Interviewer: The target is an acyl carrier protein from Sphingobacteriaceae: MELDQFVEKFAAQFEDTEMGNIHKDVNFKLLDTWDSLTAFSIQMMIEDDYNVKILPQDFKSVGTVEELFALVESKIV

The starting design is an antibody Fv: VH: QVQLQESGGGLVQPRGSLKLSCAASGFTFSDYDMNWVRQAPGKGLEWVARILRGSLNSATYYADSVRDRFTISRDDSQSMLYLQMNNLKTEDTGIYYCVRNDLNIGFDYWGQGTTLTVSS VL: DIQLTQSPSSLAVSAGEKVTMNCKSSQNLFIKFLGKNALAWYRQKPGQSPKLLIYWASNRYSGVPDRFTGSGSGTDFTLTISSVQAEDLAVYYCKQGIGSPTFGGGTKLEIK

The predicted pose of the binder on its target:
């Protein structure tokens, strides 16, 4: 699975002014733009593109974008 | 060579408890997600639980049939996987397999299984 | 939960014959971003634990003979054994790998 492509899809859920600040090692929960709307948008992107569900506890268990990607990978067994 | 060896099965009365163990060797245990899969006598396979690798904080997931009764855990320093089973029911009877998950392949290595019988 | 329905439930063939068995999923197993289907096939010989044959619907696992072929996509998948051998006596299971994995009920293959 391609981490760089995931990072692009993840970043696309944010406004254009934030997209350039979103990299694999960013702790996304610490971004000023991280809120319930952004979290929902990420959940929908993951369901649409990766066919897996991300639960609230899953967001609690990871901090960086690359950790979220690794979690998404682990849900496809 | 990858090896998975389950132990701890036995005969238990309904509502009883039992803890299964799985000793892993031949690979870096802490780098792999681990699973339990069971098989009732003469029946098919049922996934029971998963615990993710340490880098994903060993997050746990359960089948609905065992949620709140079973607890999966791991000890990476000893390369051990565990399944604590509480409030056992007759439908929990079966062979329990320790299973490794490879991210690109899936359930690639299975142990030989340990048998749980829940009978009054 | 995603349900997998295997057919036939059992069959008996002579050595050397071609065998086809099917697995139908209640939901689409295609993963758009990967271009792959989260479907695997396992073989369980009598008295043994299951062993992986096919992953991502069509990829043979290491050491699996080329007489085993997986195909299909979406909701309909097929395992084909081009020339059955005596050692192929087993129950064959499909498994879907989305979230909480589930297995089909199995197809029992007997050799006459």
């Amino acid at each position: 699975m391609e981490l760089d492509q995931f990072v692009e899809k993840f970043a696309a859920q944010f406004e254009d002014t934030e997209m350039g600040n979103i990299h694999k090692d960013v702790n996304f929960k610490l971004l000023d733009t991280w809120d319930s709307l952004t979290a929902f948008s990420i959940q929908m992107m993951i369901e649409d593109d990766y066919n897996v569900k991300i639960l609230p506890q899953d967001f609690k268990s990871v901090g960086t974008v690359e950790e979220l990607f690794a979690l998404v990978e682990s849900k496809i067994v | 060579q990858v090896q998975l060896q389950e132990s701890g099965g036995g005969l238990v009365q309904p509502r009883g408890s039992l803890k299964l163990s799985c000793a892993a060797s031949g690979f870096t245990f802490s780098d792999y997600d681990m699973n339990w899969v069971r098989q009732a006598p003469g029946k098919g396979l049922e996934w029971v639980a998963r615990i993710l690798r340490g880098s994903l904080n060993s997050a746990t997931y359960y089948a609905d049939s065992v949620r709140d009764r079973f607890t999966i855990s791991r000890d990476d320093s000893q390369s051990m996987l565990y399944l604590q089973m509480n409030n056992l029911k007759t439908e929990d009877t079966g062979i329990y397999y320790c299973v490794r998950n490879d991210l690109n392949i899936g359930f690639d290595y299975w142990g030989q299984g340990t048998t749980l019988t829940v009978s009054s | 939960d995603i349900q997998l329905t295997q057919s036939p439930s059992s069959l008996a063939v002579s050595a050397g014959e071609k065998v086809t068995m099917n697995c139908k999923s209640s939901q689409n197993l295609f993963i758009k971003f990967l271009g792959k289907n989260a479907l695997a096939w396992y073989r369980q010989k009598p008295g043994q634990s299951p062993k992986l044959l096919i992953y991502w619907a069509s990829n043979r696992y290491s050491g699996v003979p080329d007489r085993f072929t997986g195909s299909g996509s979406g909701t309909d998948f097929t395992l084909t054994i081009s020339s059955v051998q005596a050692e192929d006596l087993a129950v064959y299971y499909c498994k879907q790998g989305i979230g909480s994995p589930t297995f089909g009920g199995g197809t029992k293959l007997e050799i006459k």

How does it sit?

Designer: Every structure here is a model, and every verdict on binding comes from a prediction, with nothing measured. Numbering runs sequentially along each chain, and antibody residues are marked heavy or light.

The Fv covers the target's last helix, the tail ending at V77, and the region around D49 to N51. In CDR-L1, light I31 lies against target Y50 and I76, while light F33 meets Q5, K9, D49 and Y50. CDR-L3 hydrogen-bonds to the tail's backbone, and light W56 rests on I76. The heavy loops run along the helix from A70 to S74, with framework residue heavy Y61 bonding to target D58.

Interviewer: The first candidate is light L34→I, in CDR-L1. What happens?

Designer: Computed binding is about the same. Leucine only grazes target I76, and its isomer does likewise. The starting design remains the current lead.

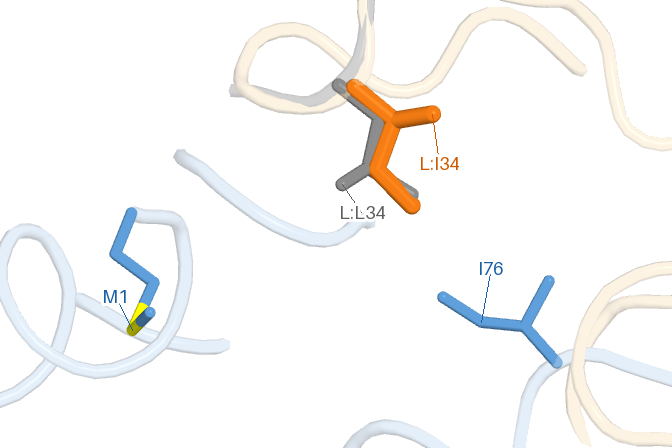
Light L34→I near target M1 and I76, with the old side chain gray, the new one orange and target residues blue, as in all close-ups. Throughout, dashed lines are the polar contacts of just the one model drawn; only those that persist from model to model count as bonds in the text.

Interviewer: And light G97→Q, in CDR-L3?

Designer: Predicted affinity is far lower. Glycine makes a main-chain hydrogen bond with target V77. Glutamine instead bonds to the backbone of S74 and V77 and presses against I76 and V77. Heavy L56 picks up E67, but light P101 loses V77. The added bulk may unseat the tail, despite the new contacts.

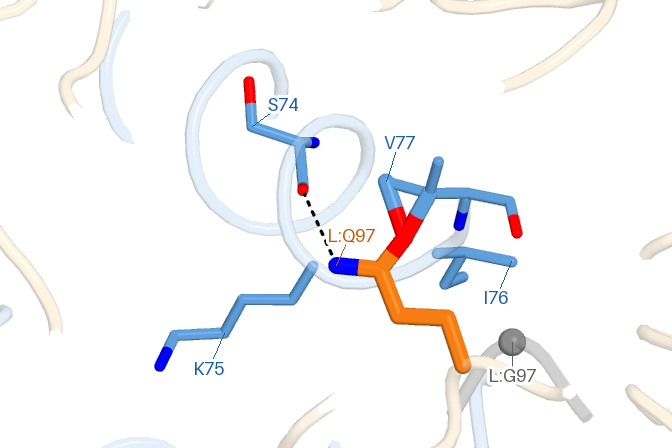
Light G97→Q with target S74, K75, I76 and V77.

Interviewer: What about heavy L56→K, in CDR-H2?

Designer: It underperforms in silico. Leucine covers target A70 and L71, whereas lysine keeps only A70 and forms no salt bridge with the nearby glutamates. Light F33 gains a contact with E2, but the mutation is dropped. A charged tip probably suits this nonpolar patch poorly.

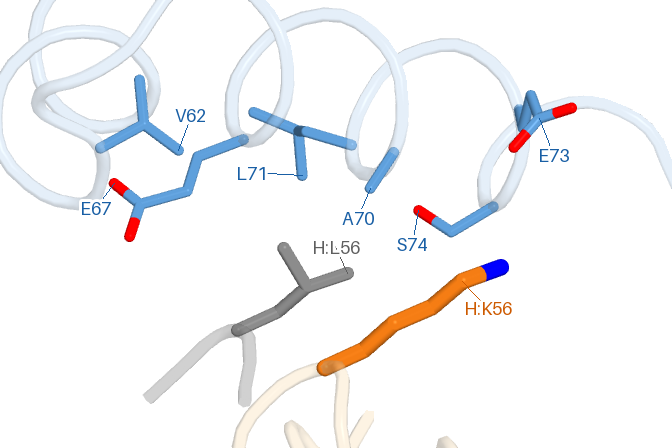
Heavy L56→K with target E67, A70, L71 and E73.

Interviewer: How does light G97→I fare?

Designer: It is expected to hurt badly. The model cannot place this candidate reliably, so there are no new contacts to read. Isoleucine branches right beside the backbone and might obstruct the close approach to target V77 that glycine allows.

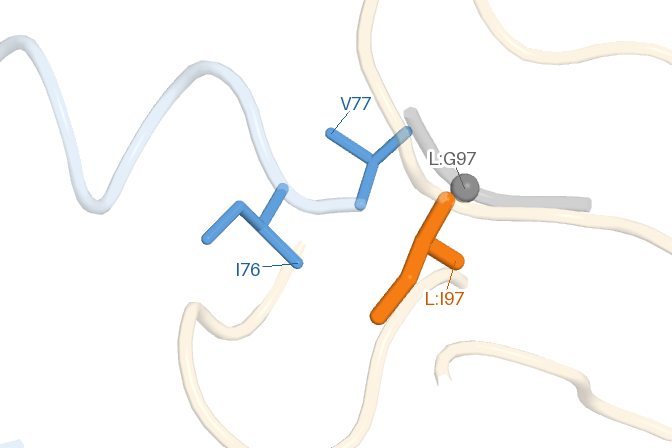
Light G97→I, laid onto the earlier design's pose, with target I76 and V77.

Interviewer: Next is light L34→K.

Designer: Computed binding goes up. Where leucine merely brushes target I76, lysine forms salt bridges with E2 and E73, and neighboring light F33 also reaches E2. A long, positive side chain appears well matched to this acidic spot, where the start of the target chain meets its last helix. This candidate becomes the current lead.

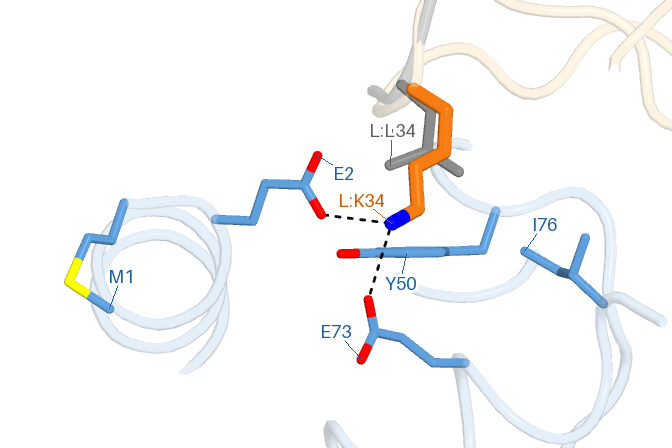
Light L34→K with target E2, Y50, E73 and I76.

Interviewer: What does light G99→N do in CDR-L3?

Designer: Predicted affinity hardly moves. Asparagine preserves glycine's main-chain bond to target K75, adds contact with V52 and bonds to the backbone of K53. There is room for it, but those additions bring no clear benefit, so glycine stays.

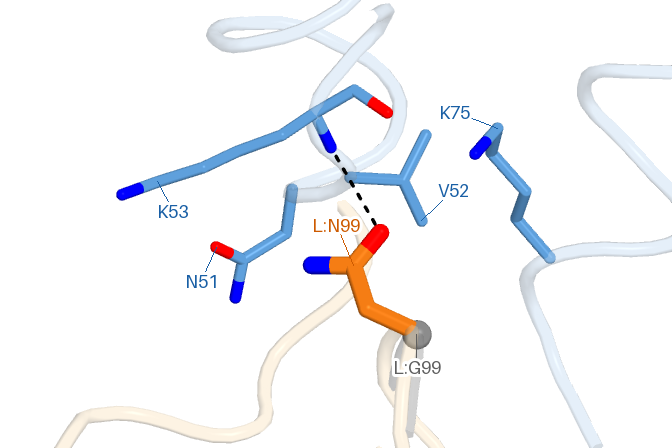
Light G99→N with target V52, K53 and K75.

Interviewer: And heavy L52→Y, in CDR-H2?

Designer: It performs about like the current lead in silico. Tyrosine extends leucine's contact with target S74 to L71. Heavy R53 gains a bond to S74, light K32 a bond to N51, and light F33 a contact with F69. Meanwhile, light N28 and F30 lose their bonds to N51, and light I31 leaves Y50. Gains and losses may cancel, and leucine is retained.

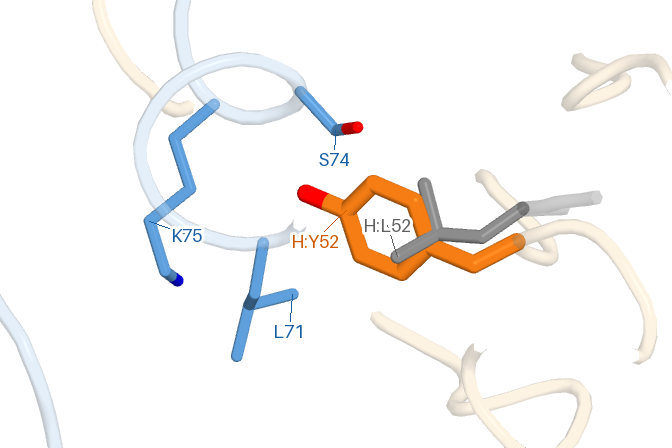
Heavy L52→Y with target L71, S74 and K75.

Interviewer: What comes of light G97→L?

Designer: Computed binding goes down sharply. Leucine keeps the main-chain bond to target V77 and adds contact with I76 and V77, so the contacts alone don't explain it. With glutamine, isoleucine and leucine all costly, I infer that this position needs glycine's small size or backbone flexibility.

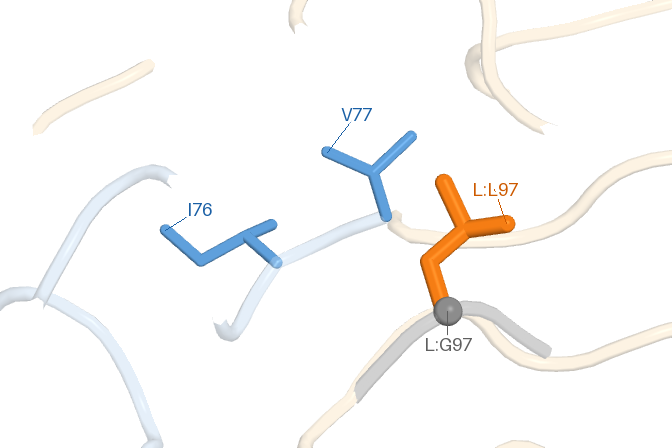
Light G97→L with target I76 and V77.

Interviewer: Back in CDR-L1, there is light I31→N.

Designer: It underperforms by a wide margin in silico. In the current lead, isoleucine nestles among target Y50, N51 and I76. With asparagine, no dependable arrangement of the complex emerges. A polar amide is plausibly a poor substitute for hydrocarbon in that largely nonpolar niche.

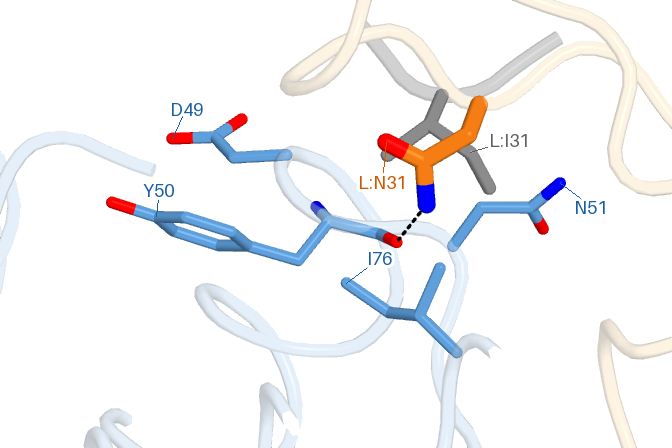
Light I31→N with target Y50, N51 and I76.

Interviewer: What if light I31→H is paired with light K34→N?

Designer: Predicted affinity is much lower. The pair removes both the isoleucine beside target Y50, N51 and I76 and the lysine that bridges to E2 and E73, and the modelled placement is too uncertain to interpret. Either loss could matter, and this candidate cannot separate them.

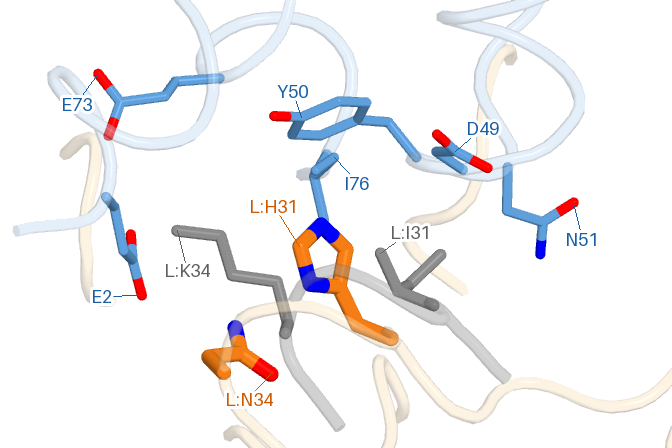
Light I31→H and K34→N with target E2, Y50, N51, E73 and I76.

Interviewer: How about light F33→W, in the same loop?

Designer: It outperforms the current lead in silico. Phenylalanine touches target E2, Q5, D49 and Y50, with a main-chain bond to D49. Tryptophan keeps E2 and Y50, trades the others for F69 and E73, and hydrogen-bonds to the backbone of Y50. Its broader ring, which carries a hydrogen-bond donor, seems to span the space between these helices better.

Heavy L56 loses L71, and light N28 and F30 lose their bonds to N51, so those contacts look dispensable here. Tryptophan joins light K34 in the current lead.

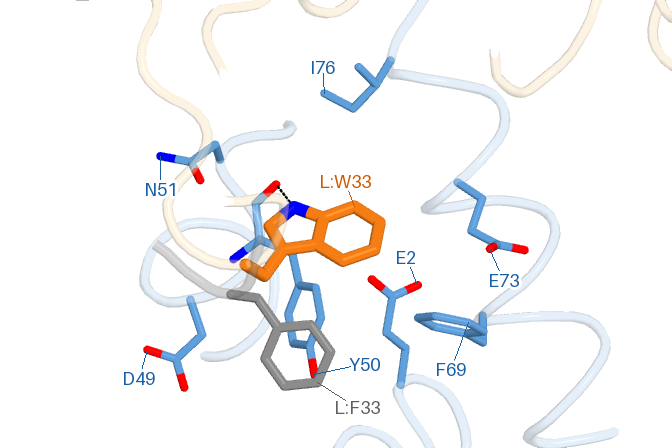
Light F33→W with target E2, D49, Y50, F69 and E73.

Interviewer: Now light K95→G together with light G99→H, both in CDR-L3.

Designer: The combination is expected to hurt. Glycine gives up lysine's hydrogen bond to the backbone of target V77. Histidine keeps the main-chain bond to K75, lies against V52 and K53, and bonds to the K53 backbone, while heavy L56 gains E67. Since asparagine is tolerated at light 99, I suspect the missing lysine, although histidine could share the blame.

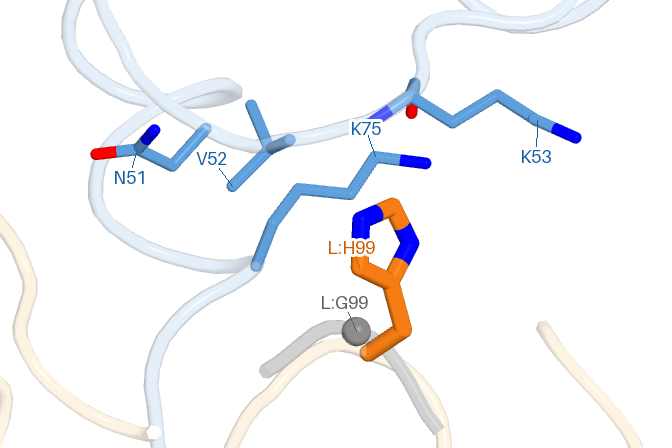
Light G99→H with target V52, K53 and K75.

Interviewer: What about heavy N104→L, in CDR-H3?

Designer: Computed binding is essentially unchanged. Neither residue makes lasting contact with the target, so the extra hydrocarbon has no evident partner. Asparagine stays.

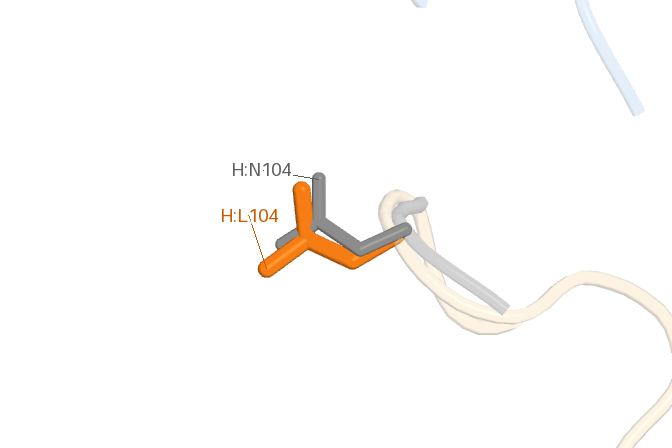
Heavy N104→L, with no target residue close enough to be drawn.

Interviewer: And heavy N101→S, in that same loop?

Designer: It is expected neither to help nor to hurt. Both small polar residues just skim target V77, which suggests little depends on the choice between them. The current lead stands.

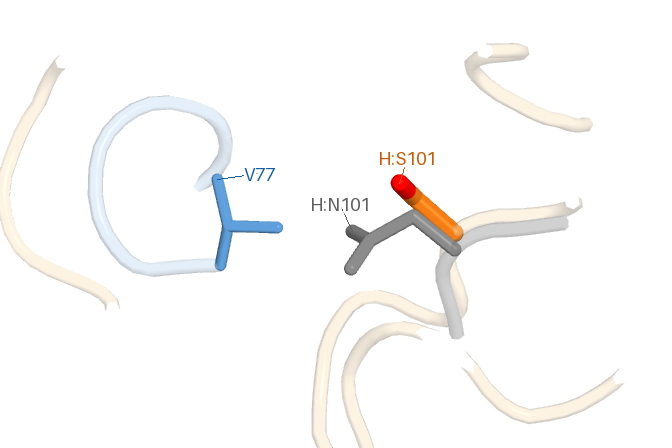
Heavy N101→S with target V77.

Interviewer: How do heavy L56→I and light K32→S do together?

Designer: Predicted affinity stays roughly level. Isoleucine keeps the contact with target A70 and adds E67. Serine, in CDR-L1, retains lysine's backbone bond to N51 and adds a side-chain bond to it. Heavy D33 and R53 also bond to S74, and heavy N57 settles against S61. Polar bonds often just replace bonds to water, which might explain the flat result. Neither mutation is kept.

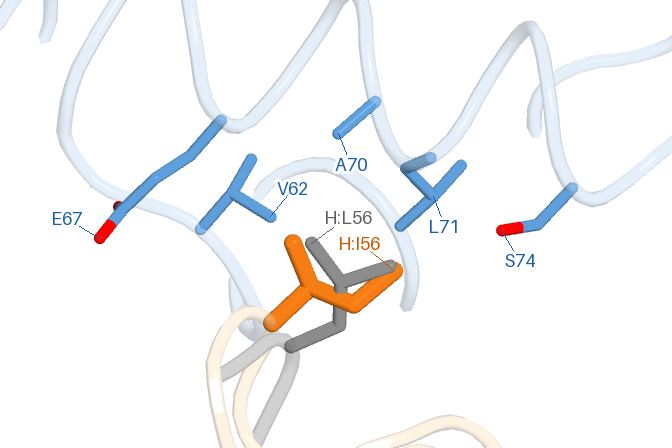
Heavy L56→I with target E67, A70 and L71.

Interviewer: Then heavy N57→Y, in CDR-H2, with light I31→L?

Designer: Computed binding rises. Asparagine bonds to the backbone of target S61, whereas tyrosine reaches E67, both hydrogen-bonding to it and lying against it. Leucine at light 31 keeps the contacts isoleucine has by now, with N51 and I76, and light W33 loses E2.

Tyrosine makes the more visible difference, offering a ring and a hydroxyl to the glutamate. Leucine could also fit better, however, and neither appears alone. Both enter the current lead.

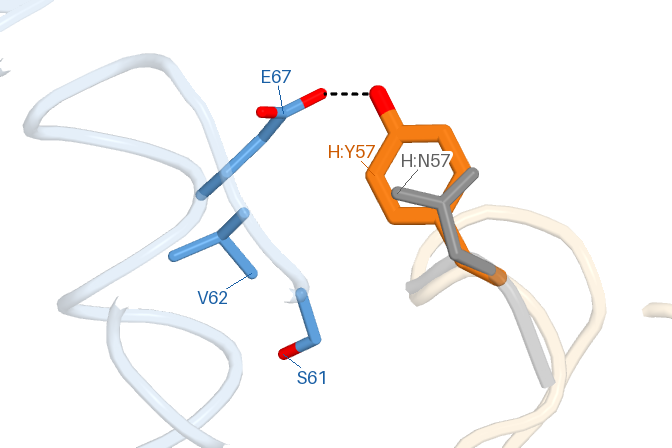
Heavy N57→Y with target S61, V62 and E67.

Interviewer: What does light G99→N do in this background?

Designer: Again it is roughly even in silico. The main-chain bond to target K75 persists, and asparagine adds contact with V52 and K53 and a bond to the K53 backbone. That shared main-chain bond may be what counts here. Glycine remains.

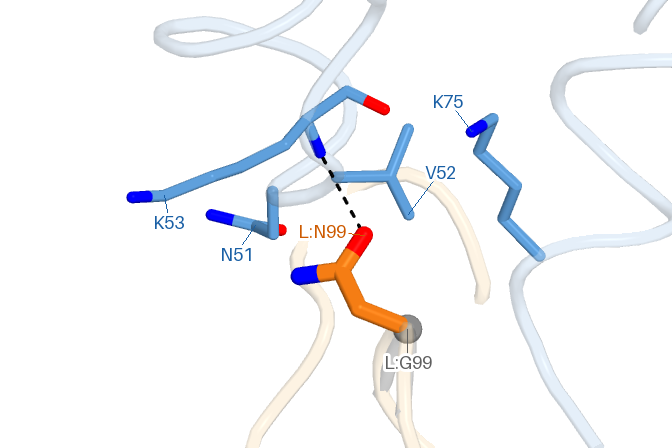
Light G99→N with target N51, V52, K53 and K75.

Interviewer: And its neighbor, light I98→N?

Designer: Predicted affinity is lower. Isoleucine rests against target I76, and asparagine exchanges that for a hydrogen bond to the backbone of N51. The polar bond apparently does not repay the lost nonpolar contact, so isoleucine stays.

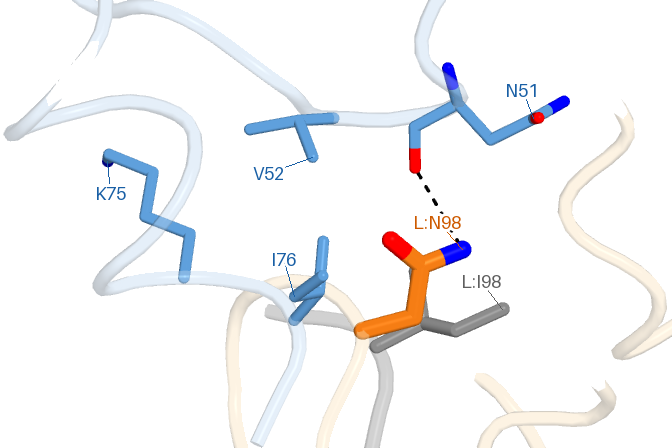
Light I98→N with target N51, V52, K75 and I76.

Interviewer: Which design comes out best overall?

Designer: The one carrying heavy N57→Y and light I31→L, F33→W and L34→K. Its predicted affinity is far higher than the starting design's, and the interface is modelled with confidence, though real binding is unknown.

Its sequences are: VH: QVQLQESGGGLVQPRGSLKLSCAASGFTFSDYDMNWVRQAPGKGLEWVARILRGSLYSATYYADSVRDRFTISRDDSQSMLYLQMNNLKTEDTGIYYCVRNDLNIGFDYWGQGTTLTVSS VL: DIQLTQSPSSLAVSAGEKVTMNCKSSQNLFLKWKGKNALAWYRQKPGQSPKLLIYWASNRYSGVPDRFTGSGSGTDFTLTISSVQAEDLAVYYCKQGIGSPTFGGGTKLEIK

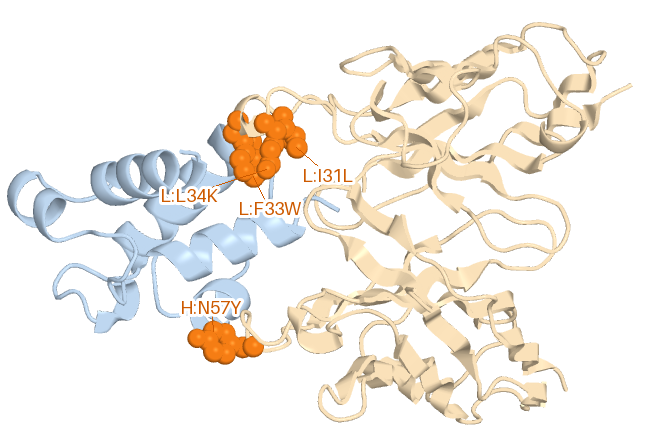
The whole final complex, with the target pale blue, the binder pale orange and side chains that differ from the start as orange spheres.

Interviewer: So what does this target want from a binder?

Designer: The predictions favor a close fit around its tail. That means glycine at light 97, main-chain bonds from light 97 and 99 to target V77 and K75, and probably lysine at light 95. Target I76 is best surrounded by nonpolar side chains, here light L31, W56 and I98.

They also favor tryptophan at light 33, against target Y50, F69 and E73, and a positive charge at light 34, which in the final model pairs with E2. On the heavy side, they support a nonpolar residue at 56 over target A70 and, less certainly, tyrosine at 57 beside E67.

They argue against bulk at light 97, polar replacements at light 31 or 98, and lysine at heavy 56. Extra contacts alone, as at light 99 or heavy 52, are no assurance of better computed binding.